# Substitutions in an antibody Fv against a carboxypeptidase regulatory-like domain

The target is a bacterial carboxypeptidase regulatory-like domain-containing protein.

Target sequence: MSTLLQQAPFFLLLLLFWQSPALGLTLSGVVIDDEETVAGVEIMLTDASNNVVLDSLYTNRKGAFRFSVKPGIFNIGAFKDEYAVNWSRGVAVKDTDISIRIEFTPKAFAEDPLSVSDDCE

Starting Fv, numbered sequentially along each chain: VH: QVQLQQSGPRLVRPSQTLSLTCAISGDSITARSYTWNWIRQSPSRGLEWLGYTLYTDEWNNDYAVSVKSRITVNPDTSRNQFTLQLNSVTPEDTALYYCARYRGARGFGYWGQGTLVTVSS VL: QSALTQPASVSGSPGQSITISCTGTSSDIGKYNFVSWYQQHPDKAPKVLLYYVNNRASGVSSRFSGSKSGNTASLTISGLQAEDQADYHCSSRADSTPVVFGGGTKLTVL

Predicted complex (target, then binder):
């Protein structure tokens, strides 16, 4: 009786050991412009070299995105008209889920308008 | 297998509204990874992107500046289709019209068959 | 809105390599790697060949390759074949629009 009950915890540990986390890691995030979430942002996932497109999607109403990945190093590009391009480079996903926050800046605020008008010394 | 099937009139009088429909099979118009686009082609201007609709828990549209005052792209989830409405047409709107599915950095992977629309009296 | 400049036509003989250029600005090709190439045969819709500069679409031959330097993107077709005779279009993301196209290039296989 007690021998069979003691083996159940060992069997559960073996099942946990066989459930590889490499198949189900989540790389997620949210896009924010000054406390406001930004929907419809094209989010692009590339490999470490930034030459291979692994996946892409658009942020939802809450500005959120999610990728299912294997362990690795990724780049995340965020693109929407009227916003400055944002790259989160070298995002390492090792053995836990990763969540990032992307700060979007409108193009009008990303370029210094006062420096553009300084053509006289 | 994804297919885009176009329908609509091929002759439109000046000042009227051009209306075309793109029916989607093998995919859902509410899929979050895609924009649903209209593109036209003429000998004088080549390929010209007109606009899209995008589902992100709500519908988001974007339109080319050249037609923004005259264009509407309407999704219809119940029929799994989207329409182009271009108001106040002139002979310069004569073109071969395509609908196309765009997936982020991957470009336009699926196109409708094309509809040649002639605008003349 | 910026237009992308392609040569109106190029030609080559079977087995040769040819290159089609696509020149934009620092607000499109110079800024974004969202460069795509489309092949269009007469009376057919365009078909995507390459995206994100040099990623090949499914089923596209490795004879097609892409590159980008500065404001200019290039499509190279090696081992030219008769069926490659078509129109070729480039596209890019731009600051003012999600997509801008080049004027197209007619490739003639001699």
């Amino acid at each position: 009786m007690s021998t069979l009950l003691q083996q159940a915890p060992f069997f559960l540990l073996l099942l946990l050991f066989w459930q590889s986390p490499a198949l189900g890691l989540t790389l997620s995030g949210v896009v924010i412009d000054d406390e406001e979430t930004v929907a419809g942002v094209e989010i692009m996932l590339t490999d470490a070299s930034n030459n291979v497109v692994l996946d892409s999607l658009y942020t939802n109403r809450k500005g959120a995105f999610r990728f299912s990945v294997k362990p690795g190093i990724f780049n995340i590009g965020a693109f929407k008209d009227e916003y400055a391009v944002n790259w989160s480079r070298g995002v390492a996903v090792k053995d836990t889920d990763i969540s990032i926050r992307i700060e979007f800046t409108p193009k009008a605020f990303a370029e210094d308008p006062l420096s553009v008008s300084d053509d006289c010394e | 297998q994804v297919q885009l099937q176009q329908s609509g009139p091929r002759l439109v009088r000046p000042s009227q509204t051009l209306s075309l429909t793109c029916a989607i099979s093998g995919d859902s118009i509410t899929a979050r990874s895609y924009t649903w686009n209209w593109i036209r082609q003429s000998p004088s201007r080549g390929l010209e992107w007109l606009g899209y609709t995008l589902y992100t828990d709500e519908w988001n549209n974007d339109y080319a500046v050249s037609v923004k005052s005259r264009i509407t792209v309407n999704p219809d989830t119940s029929r799994n289709q989207f329409t182009l409405q271009l108001n106040s047409v002139t002979p310069e709107d004569t073109a071969l019209y395509y609908c196309a599915r765009y997936r982020g950095a991957r470009g336009f992977g699926y196109w409708g068959q094309g509809t040649l629309v002639t605008v003349s009296s | 809105q910026s237009a992308l400049t392609q040569p109106a036509s190029v030609s080559g003989s079977p087995g040769q390599s040819i290159t089609i250029s696509c020149t934009g600005t620092s607000s499109d090709i110079g800024k974004y790697n969202f460069v795509s190439w489309y092949q269009q045969h007469p009376d057919k819709a365009p078909k995507v060949l390459l995206y994100y500069v040099n990623n090949r679409a499914s089923g596209v031959s490795s004879r097609f390759s892409g590159s980008k330097s500065g404001n200019t993107a290039s499509l190279t077709i090696s081992g030219l074949q008769a069926e490659d005779q078509a129109d070729y279009h480039c596209s890019s993301r731009a600051d003012s629009t999600p997509v801008v196209f080049g004027g197209g290039t007619k490739l003639t296989v001699l």

All structures and changes in binding described here are computed predictions, and none has been checked by measurement.

## 1. Light-chain Y32H

Substituting histidine for Tyr32 in CDR-L1 makes the modelled interaction weaker. The tyrosine rests against target Phe79 and Val85, whereas histidine only grazes target Val85 and Asp118. Heavy-chain Thr56 also loses contact with target Asn60. A smaller, more polar ring probably covers the hydrophobic patch less well. The starting Fv remains the working design.

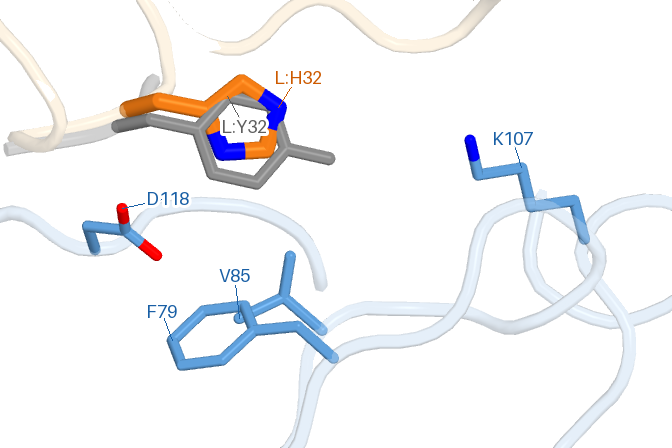
Light-chain Y32H, with the old side chain in gray, the new one in orange, and target Phe79, Val85, Lys107 and Asp118 in blue. The close-ups each come from a single predicted structure, whose polar contacts are dashed; the discussion ignores those that don't recur across predictions.

## 2. Light-chain Y32F

With phenylalanine at the same position, the modelled interaction is about as strong as before. The new ring keeps tyrosine's contacts with target Phe79 and Val85 and also meets Asp118. Together with the histidine mutant, this suggests that the hydrophobic ring matters more than the hydroxyl. The working design keeps Tyr32.

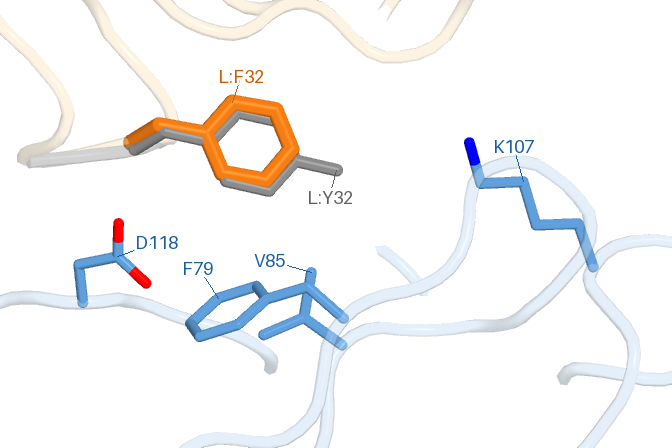
Light-chain Y32F with target Phe79, Val85, Lys107 and Asp118.

## 3. Light-chain F34R

Arginine replaces Phe34 in CDR-L1, and the modelled interaction gets much weaker. Phenylalanine lies against target Glu42, Met44 and Phe79, but the mutant cannot be placed reliably on the target. Although arginine could in principle pair with the glutamate, putting a charge against methionine and phenylalanine likely costs more than it returns. Phe34 stays.

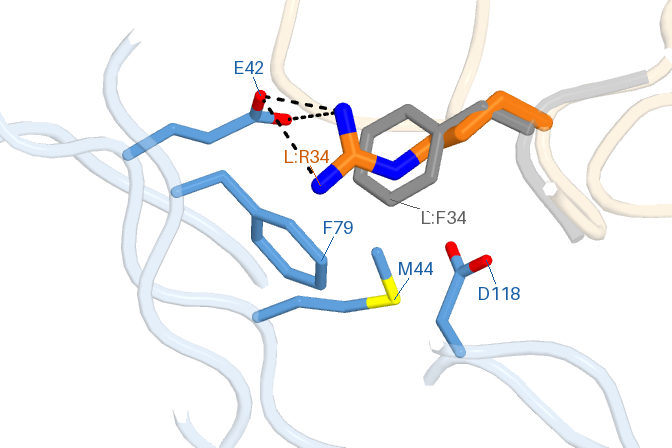
Light-chain F34R with target Glu42, Met44, Phe79 and Asp118.

## 4. Light-chain N55M

The CDR-L2 substitution N55M greatly weakens the modelled interaction. Asparagine hydrogen-bonds to the backbone of target Asn51 and Val53, a role methionine has no amide to fill. Losing those bonds may be why the mutant has no well-defined binding mode. It is set aside.

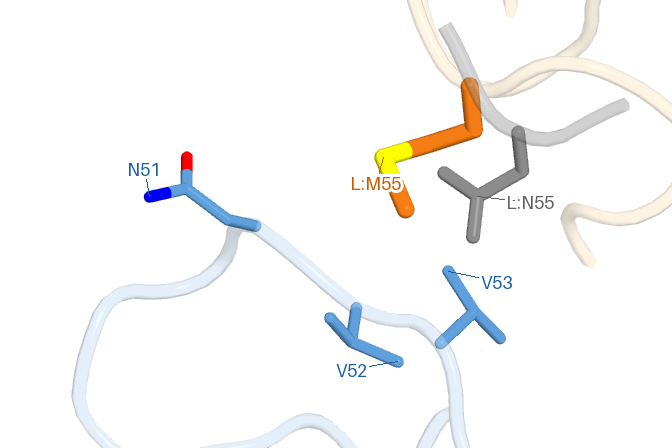
Light-chain N55M with target Asn51, Val52 and Val53.

## 5. Heavy-chain L54G

When Leu54 in CDR-H2 becomes glycine, the modelled interaction is far weaker. Leucine, along with heavy-chain Thr35, presses against target Tyr58. The mutant's placement is uncertain, but glycine presumably leaves that ring less covered and makes the loop more flexible. The working design retains leucine.

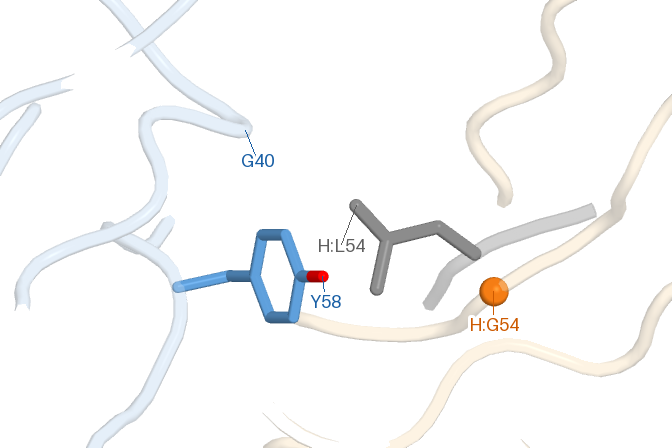
Heavy-chain L54G, laid onto the earlier design's pose, with target Gly40 and Tyr58.

## 6. Light-chain D95S

Changing Asp95 in CDR-L3 to serine weakens the modelled interaction sharply. Aspartate holds target Lys107 through a salt bridge and a backbone hydrogen bond, while no dependable complex emerges with serine. Serine could still offer its backbone, so the missing negative charge is the likelier cause. Asp95 is kept.

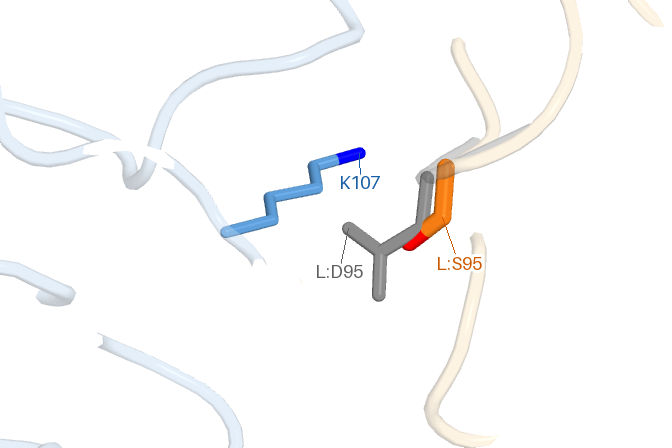
Light-chain D95S with target Lys107.

## 7. Light-chain Y52L

Leucine in place of Tyr52 in CDR-L2 gives a much weaker modelled interaction. Tyrosine spreads over target Met44, Thr46 and Val53 and hydrogen-bonds to Asn50. The mutant's contacts cannot be assigned with confidence. Leucine is hydrophobic but lacks the flat ring and hydroxyl, so hydrophobicity alone appears insufficient here. The substitution is dropped.

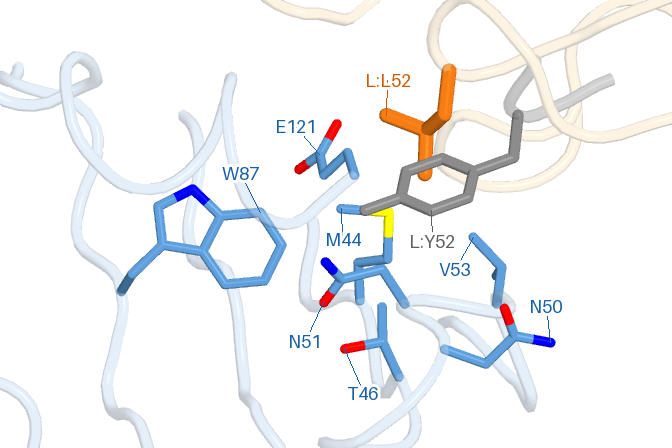
Light-chain Y52L with target residues including Met44, Thr46, Asn50 and Val53.

## 8. Heavy-chain D57G

This mutant has glycine for Asp57 in CDR-H2, and its modelled interaction is far weaker. Aspartate lies against target Arg61, whose backbone also hydrogen-bonds to that of heavy-chain Thr56. With glycine, the Fv finds no convincing position. Lost contact, lost charge near the arginine or a looser loop could each contribute. Asp57 remains.

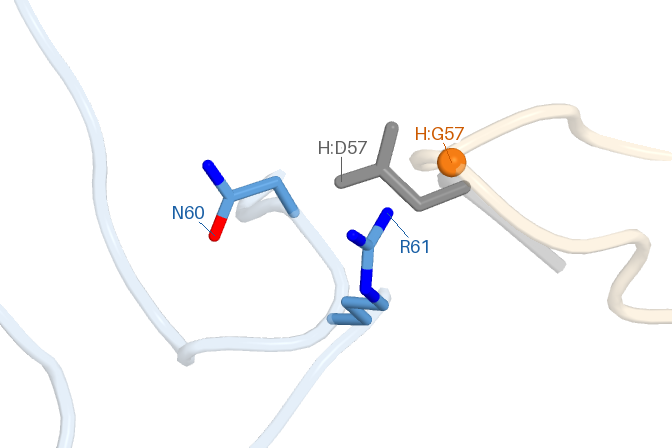
Heavy-chain D57G with target Asn60 and Arg61.

## 9. Heavy-chain A105K

Exchanging Ala105 in CDR-H3 for lysine makes the modelled interaction much weaker. Alanine forms a backbone hydrogen bond to target Glu42 and nestles against Met44. The mutant yields no trustworthy arrangement, perhaps because a long, charged side chain cannot fit where a methyl group sits, even with acidic target residues nearby. The working design is unchanged.

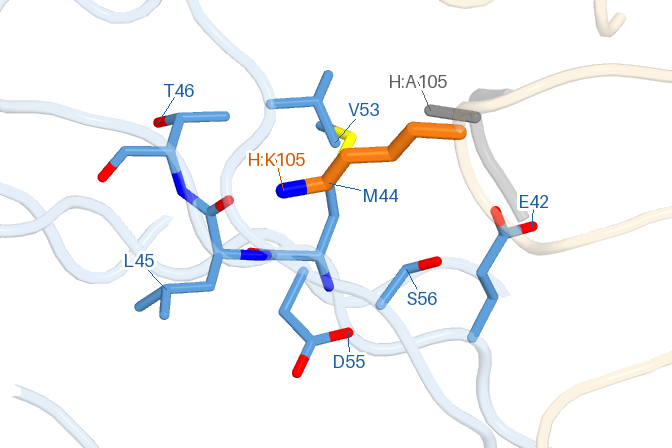
Heavy-chain A105K, laid onto the earlier design's pose, with target residues including Glu42, Met44, Val53 and Asp55.

## 10. Heavy-chain Y102R

Arginine replaces Tyr102 in CDR-H3, and the modelled interaction gets stronger. Tyrosine only brushes target Glu42 and Tyr58, while arginine forms a salt bridge with the first and a hydrogen bond with the second. Its flexible chain and charged tip seem to turn loose proximity into specific pairing, with little given up. Y102R enters the working design.

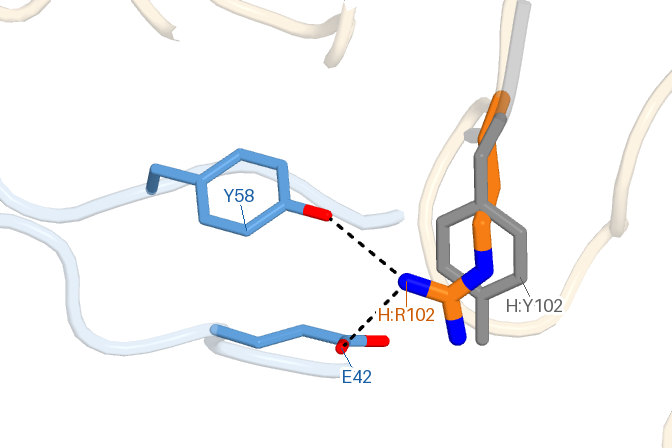
Heavy-chain Y102R with target Glu42 and Tyr58.

## 11. Heavy-chain N60D

The CDR-H2 substitution N60D strengthens the modelled interaction. Asparagine has no lasting contact with the target, but aspartate makes a salt bridge with target Lys80. Nearby, heavy-chain Asp57 gains a hydrogen bond to the backbone of target Arg61, and heavy-chain Thr56 loses contact with target Thr59. The gain plausibly comes from adding a complementary charge with almost no change in shape. The working design now carries Y102R and N60D.

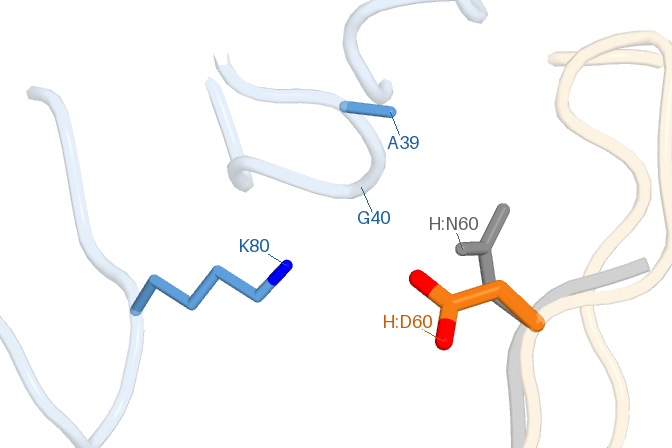
Heavy-chain N60D with target Ala39, Gly40 and Lys80.

## 12. Heavy-chain G104R

With arginine instead of Gly104 in CDR-H3, the modelled interaction becomes far weaker. Glycine makes only glancing contact with target Glu42, Ser56 and Tyr58, and the mutant's binding mode is unresolved, so contacts alone do not explain the loss. The loop may need glycine's small size or backbone freedom. Gly104 stays.

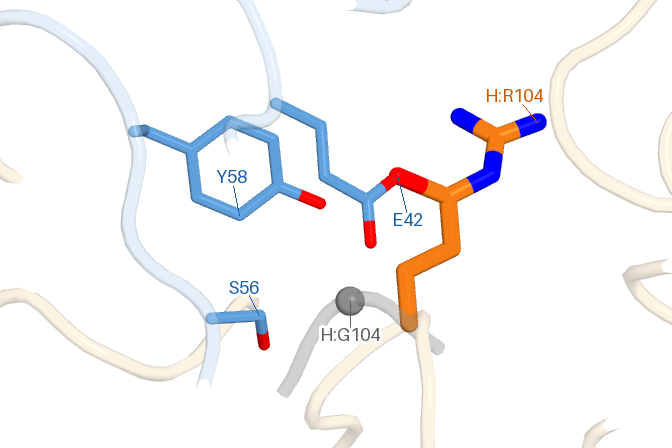
Heavy-chain G104R with target Glu42, Ser56 and Tyr58.

## 13. Light-chain Y52R

Putting arginine at position 52 of CDR-L2 greatly weakens the modelled interaction. In the current working design, tyrosine sits against target Met44 and Val53, and the mutant cannot be positioned with any certainty. A charged, flexible side chain is probably a poor match for this nonpolar surface. Tyrosine is retained.

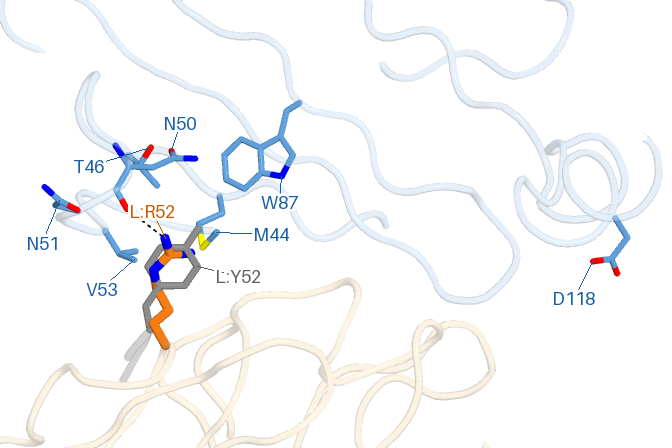
Light-chain Y52R with target residues including Met44, Asn50, Val53 and Trp87.

## 14. Light-chain Y52S

Serine at the same site leaves the modelled interaction much weaker. It is likely too short to reproduce tyrosine's contacts with target Met44 and Val53, and no reliable complex is predicted. Since hydrophobic, charged and small polar replacements all fare poorly, the aromatic ring looks important. The working design again keeps Tyr52.

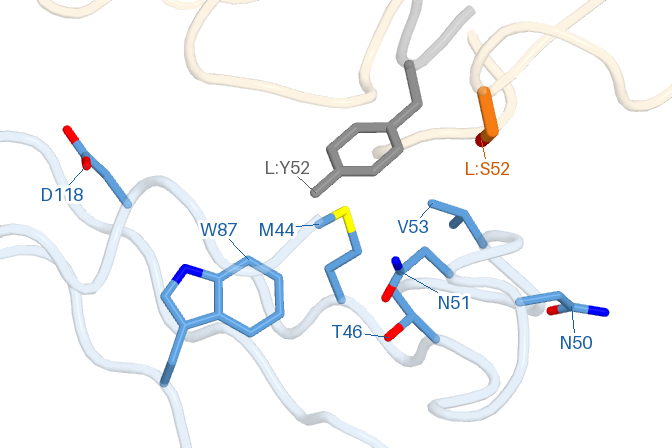
Light-chain Y52S with target residues including Met44, Asn50, Val53 and Trp87.

## 15. Light-chain R93W

When tryptophan takes the place of Arg93 in CDR-L3, the modelled interaction gets weaker. Arginine forms salt bridges with target Glu42 and Asp81 and leans on Phe79. Tryptophan contacts target Phe79 and Lys80 but cannot make those bridges. Heavy-chain Arg102 also loses its bonds to target Glu42 and Tyr58, and light-chain Tyr32 parts from target Phe79. The bulky neutral ring appears to disturb a network shared by both chains, and it is not carried forward.

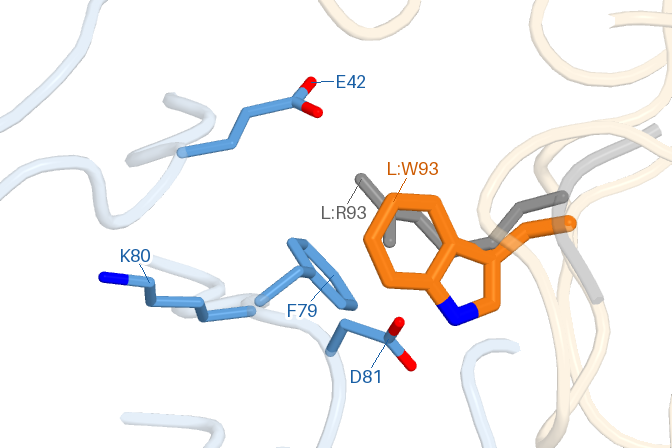
Light-chain R93W with target Glu42, Phe79, Lys80 and Asp81.

## 16. Heavy-chain R106F

Phenylalanine in place of Arg106 in CDR-H3 gives a stronger modelled interaction. Arginine hydrogen-bonds to the backbone of target Leu54, whereas phenylalanine lies along target Val53, Asp55 and Ser56. The broader contact seems to outweigh the loss of both that bond and the one between heavy-chain Arg102 and target Tyr58. R106F joins the working design.

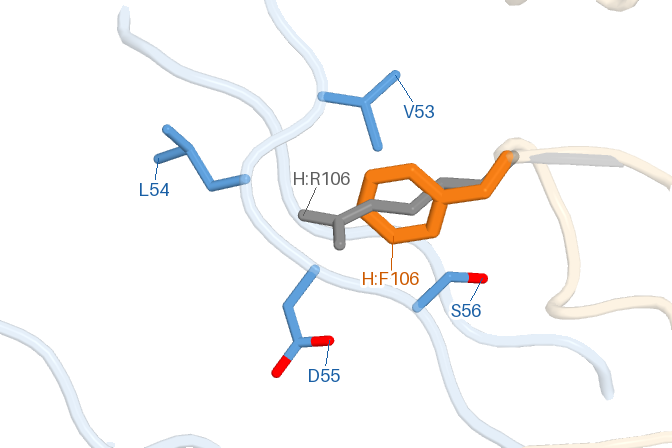
Heavy-chain R106F with target Val53, Leu54, Asp55 and Ser56.

## 17. Heavy-chain R103N

Changing Arg103 in CDR-H3 to asparagine leaves the modelled interaction essentially unchanged. A salt bridge with target Asp55 gives way to faint contact with Ser56. Heavy-chain Arg102 regains its hydrogen bond to target Tyr58, and light-chain Tyr52 meets target Thr46. Meanwhile, heavy-chain Leu54 loses contact with target Gly40, and heavy-chain Gly104 loses a backbone hydrogen bond to target Tyr58. These shifts may cancel, or the salt bridge may contribute little. Arg103 stays.

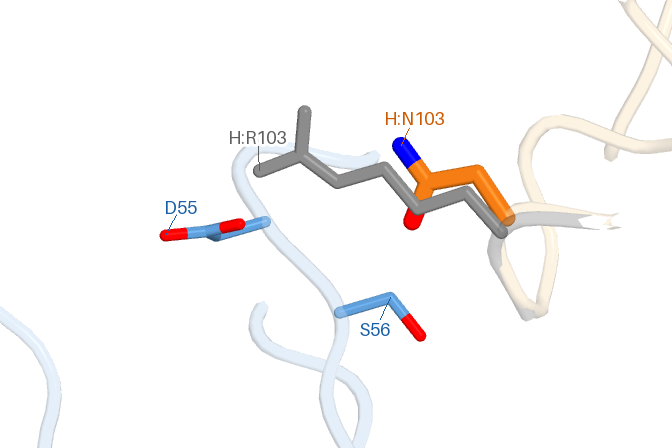
Heavy-chain R103N with target Asp55 and Ser56.

## The resulting design

The best design overall carries heavy-chain N60D, Y102R and R106F with the original light chain. Its modelled interaction is much stronger than that of the starting Fv.

Final sequence: VH: QVQLQQSGPRLVRPSQTLSLTCAISGDSITARSYTWNWIRQSPSRGLEWLGYTLYTDEWDNDYAVSVKSRITVNPDTSRNQFTLQLNSVTPEDTALYYCARRRGAFGFGYWGQGTLVTVSS VL: QSALTQPASVSGSPGQSITISCTGTSSDIGKYNFVSWYQQHPDKAPKVLLYYVNNRASGVSSRFSGSKSGNTASLTISGLQAEDQADYHCSSRADSTPVVFGGGTKLTVL

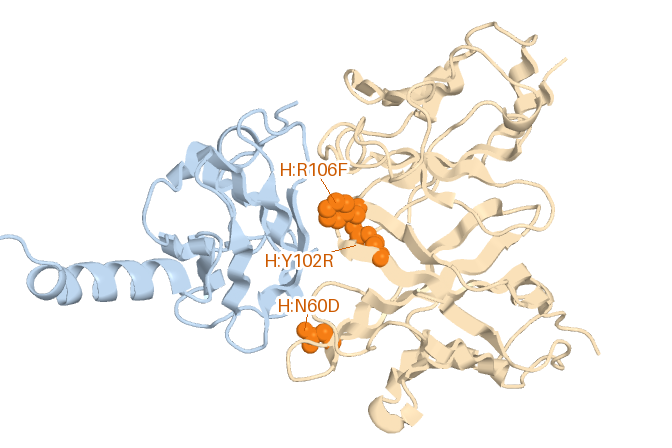
The whole final complex, with the target in pale blue, the Fv in pale orange and the side chains of heavy-chain Asp60, Arg102 and Phe106 as orange spheres.

## What the predictions favor against this target

The predictions favor aromatic rings over the target's hydrophobic residues Met44, Val53, Phe79 and Val85. Light-chain Phe34 and Tyr52 and heavy-chain Phe106 serve this role, as does either tyrosine or phenylalanine at light-chain position 32.

Around those rings, they favor complementary charges: heavy-chain Arg102 at target Glu42, light-chain Arg93 at target Glu42 and Asp81, and light-chain Asp95 at target Lys107. Aspartate is also preferred at heavy-chain position 60, although its bridge to target Lys80 is not among the final design's predicted contacts, leaving the reason less certain. Salt bridges are not all equally important, since heavy-chain Arg103 can become asparagine at little predicted cost.

Close fit appears to matter as well. The models favor keeping light-chain Asn55 for its bonds to the target backbone, heavy-chain Leu54 against target Tyr58, heavy-chain Asp57 against target Arg61, and small residues at heavy-chain positions 104 and 105. They argue against placing long, charged side chains at those two small sites, trimming the CDR-H2 contact residues to glycine, replacing light-chain Phe34 or Tyr52 with nonaromatic residues, or removing the charges in CDR-L3.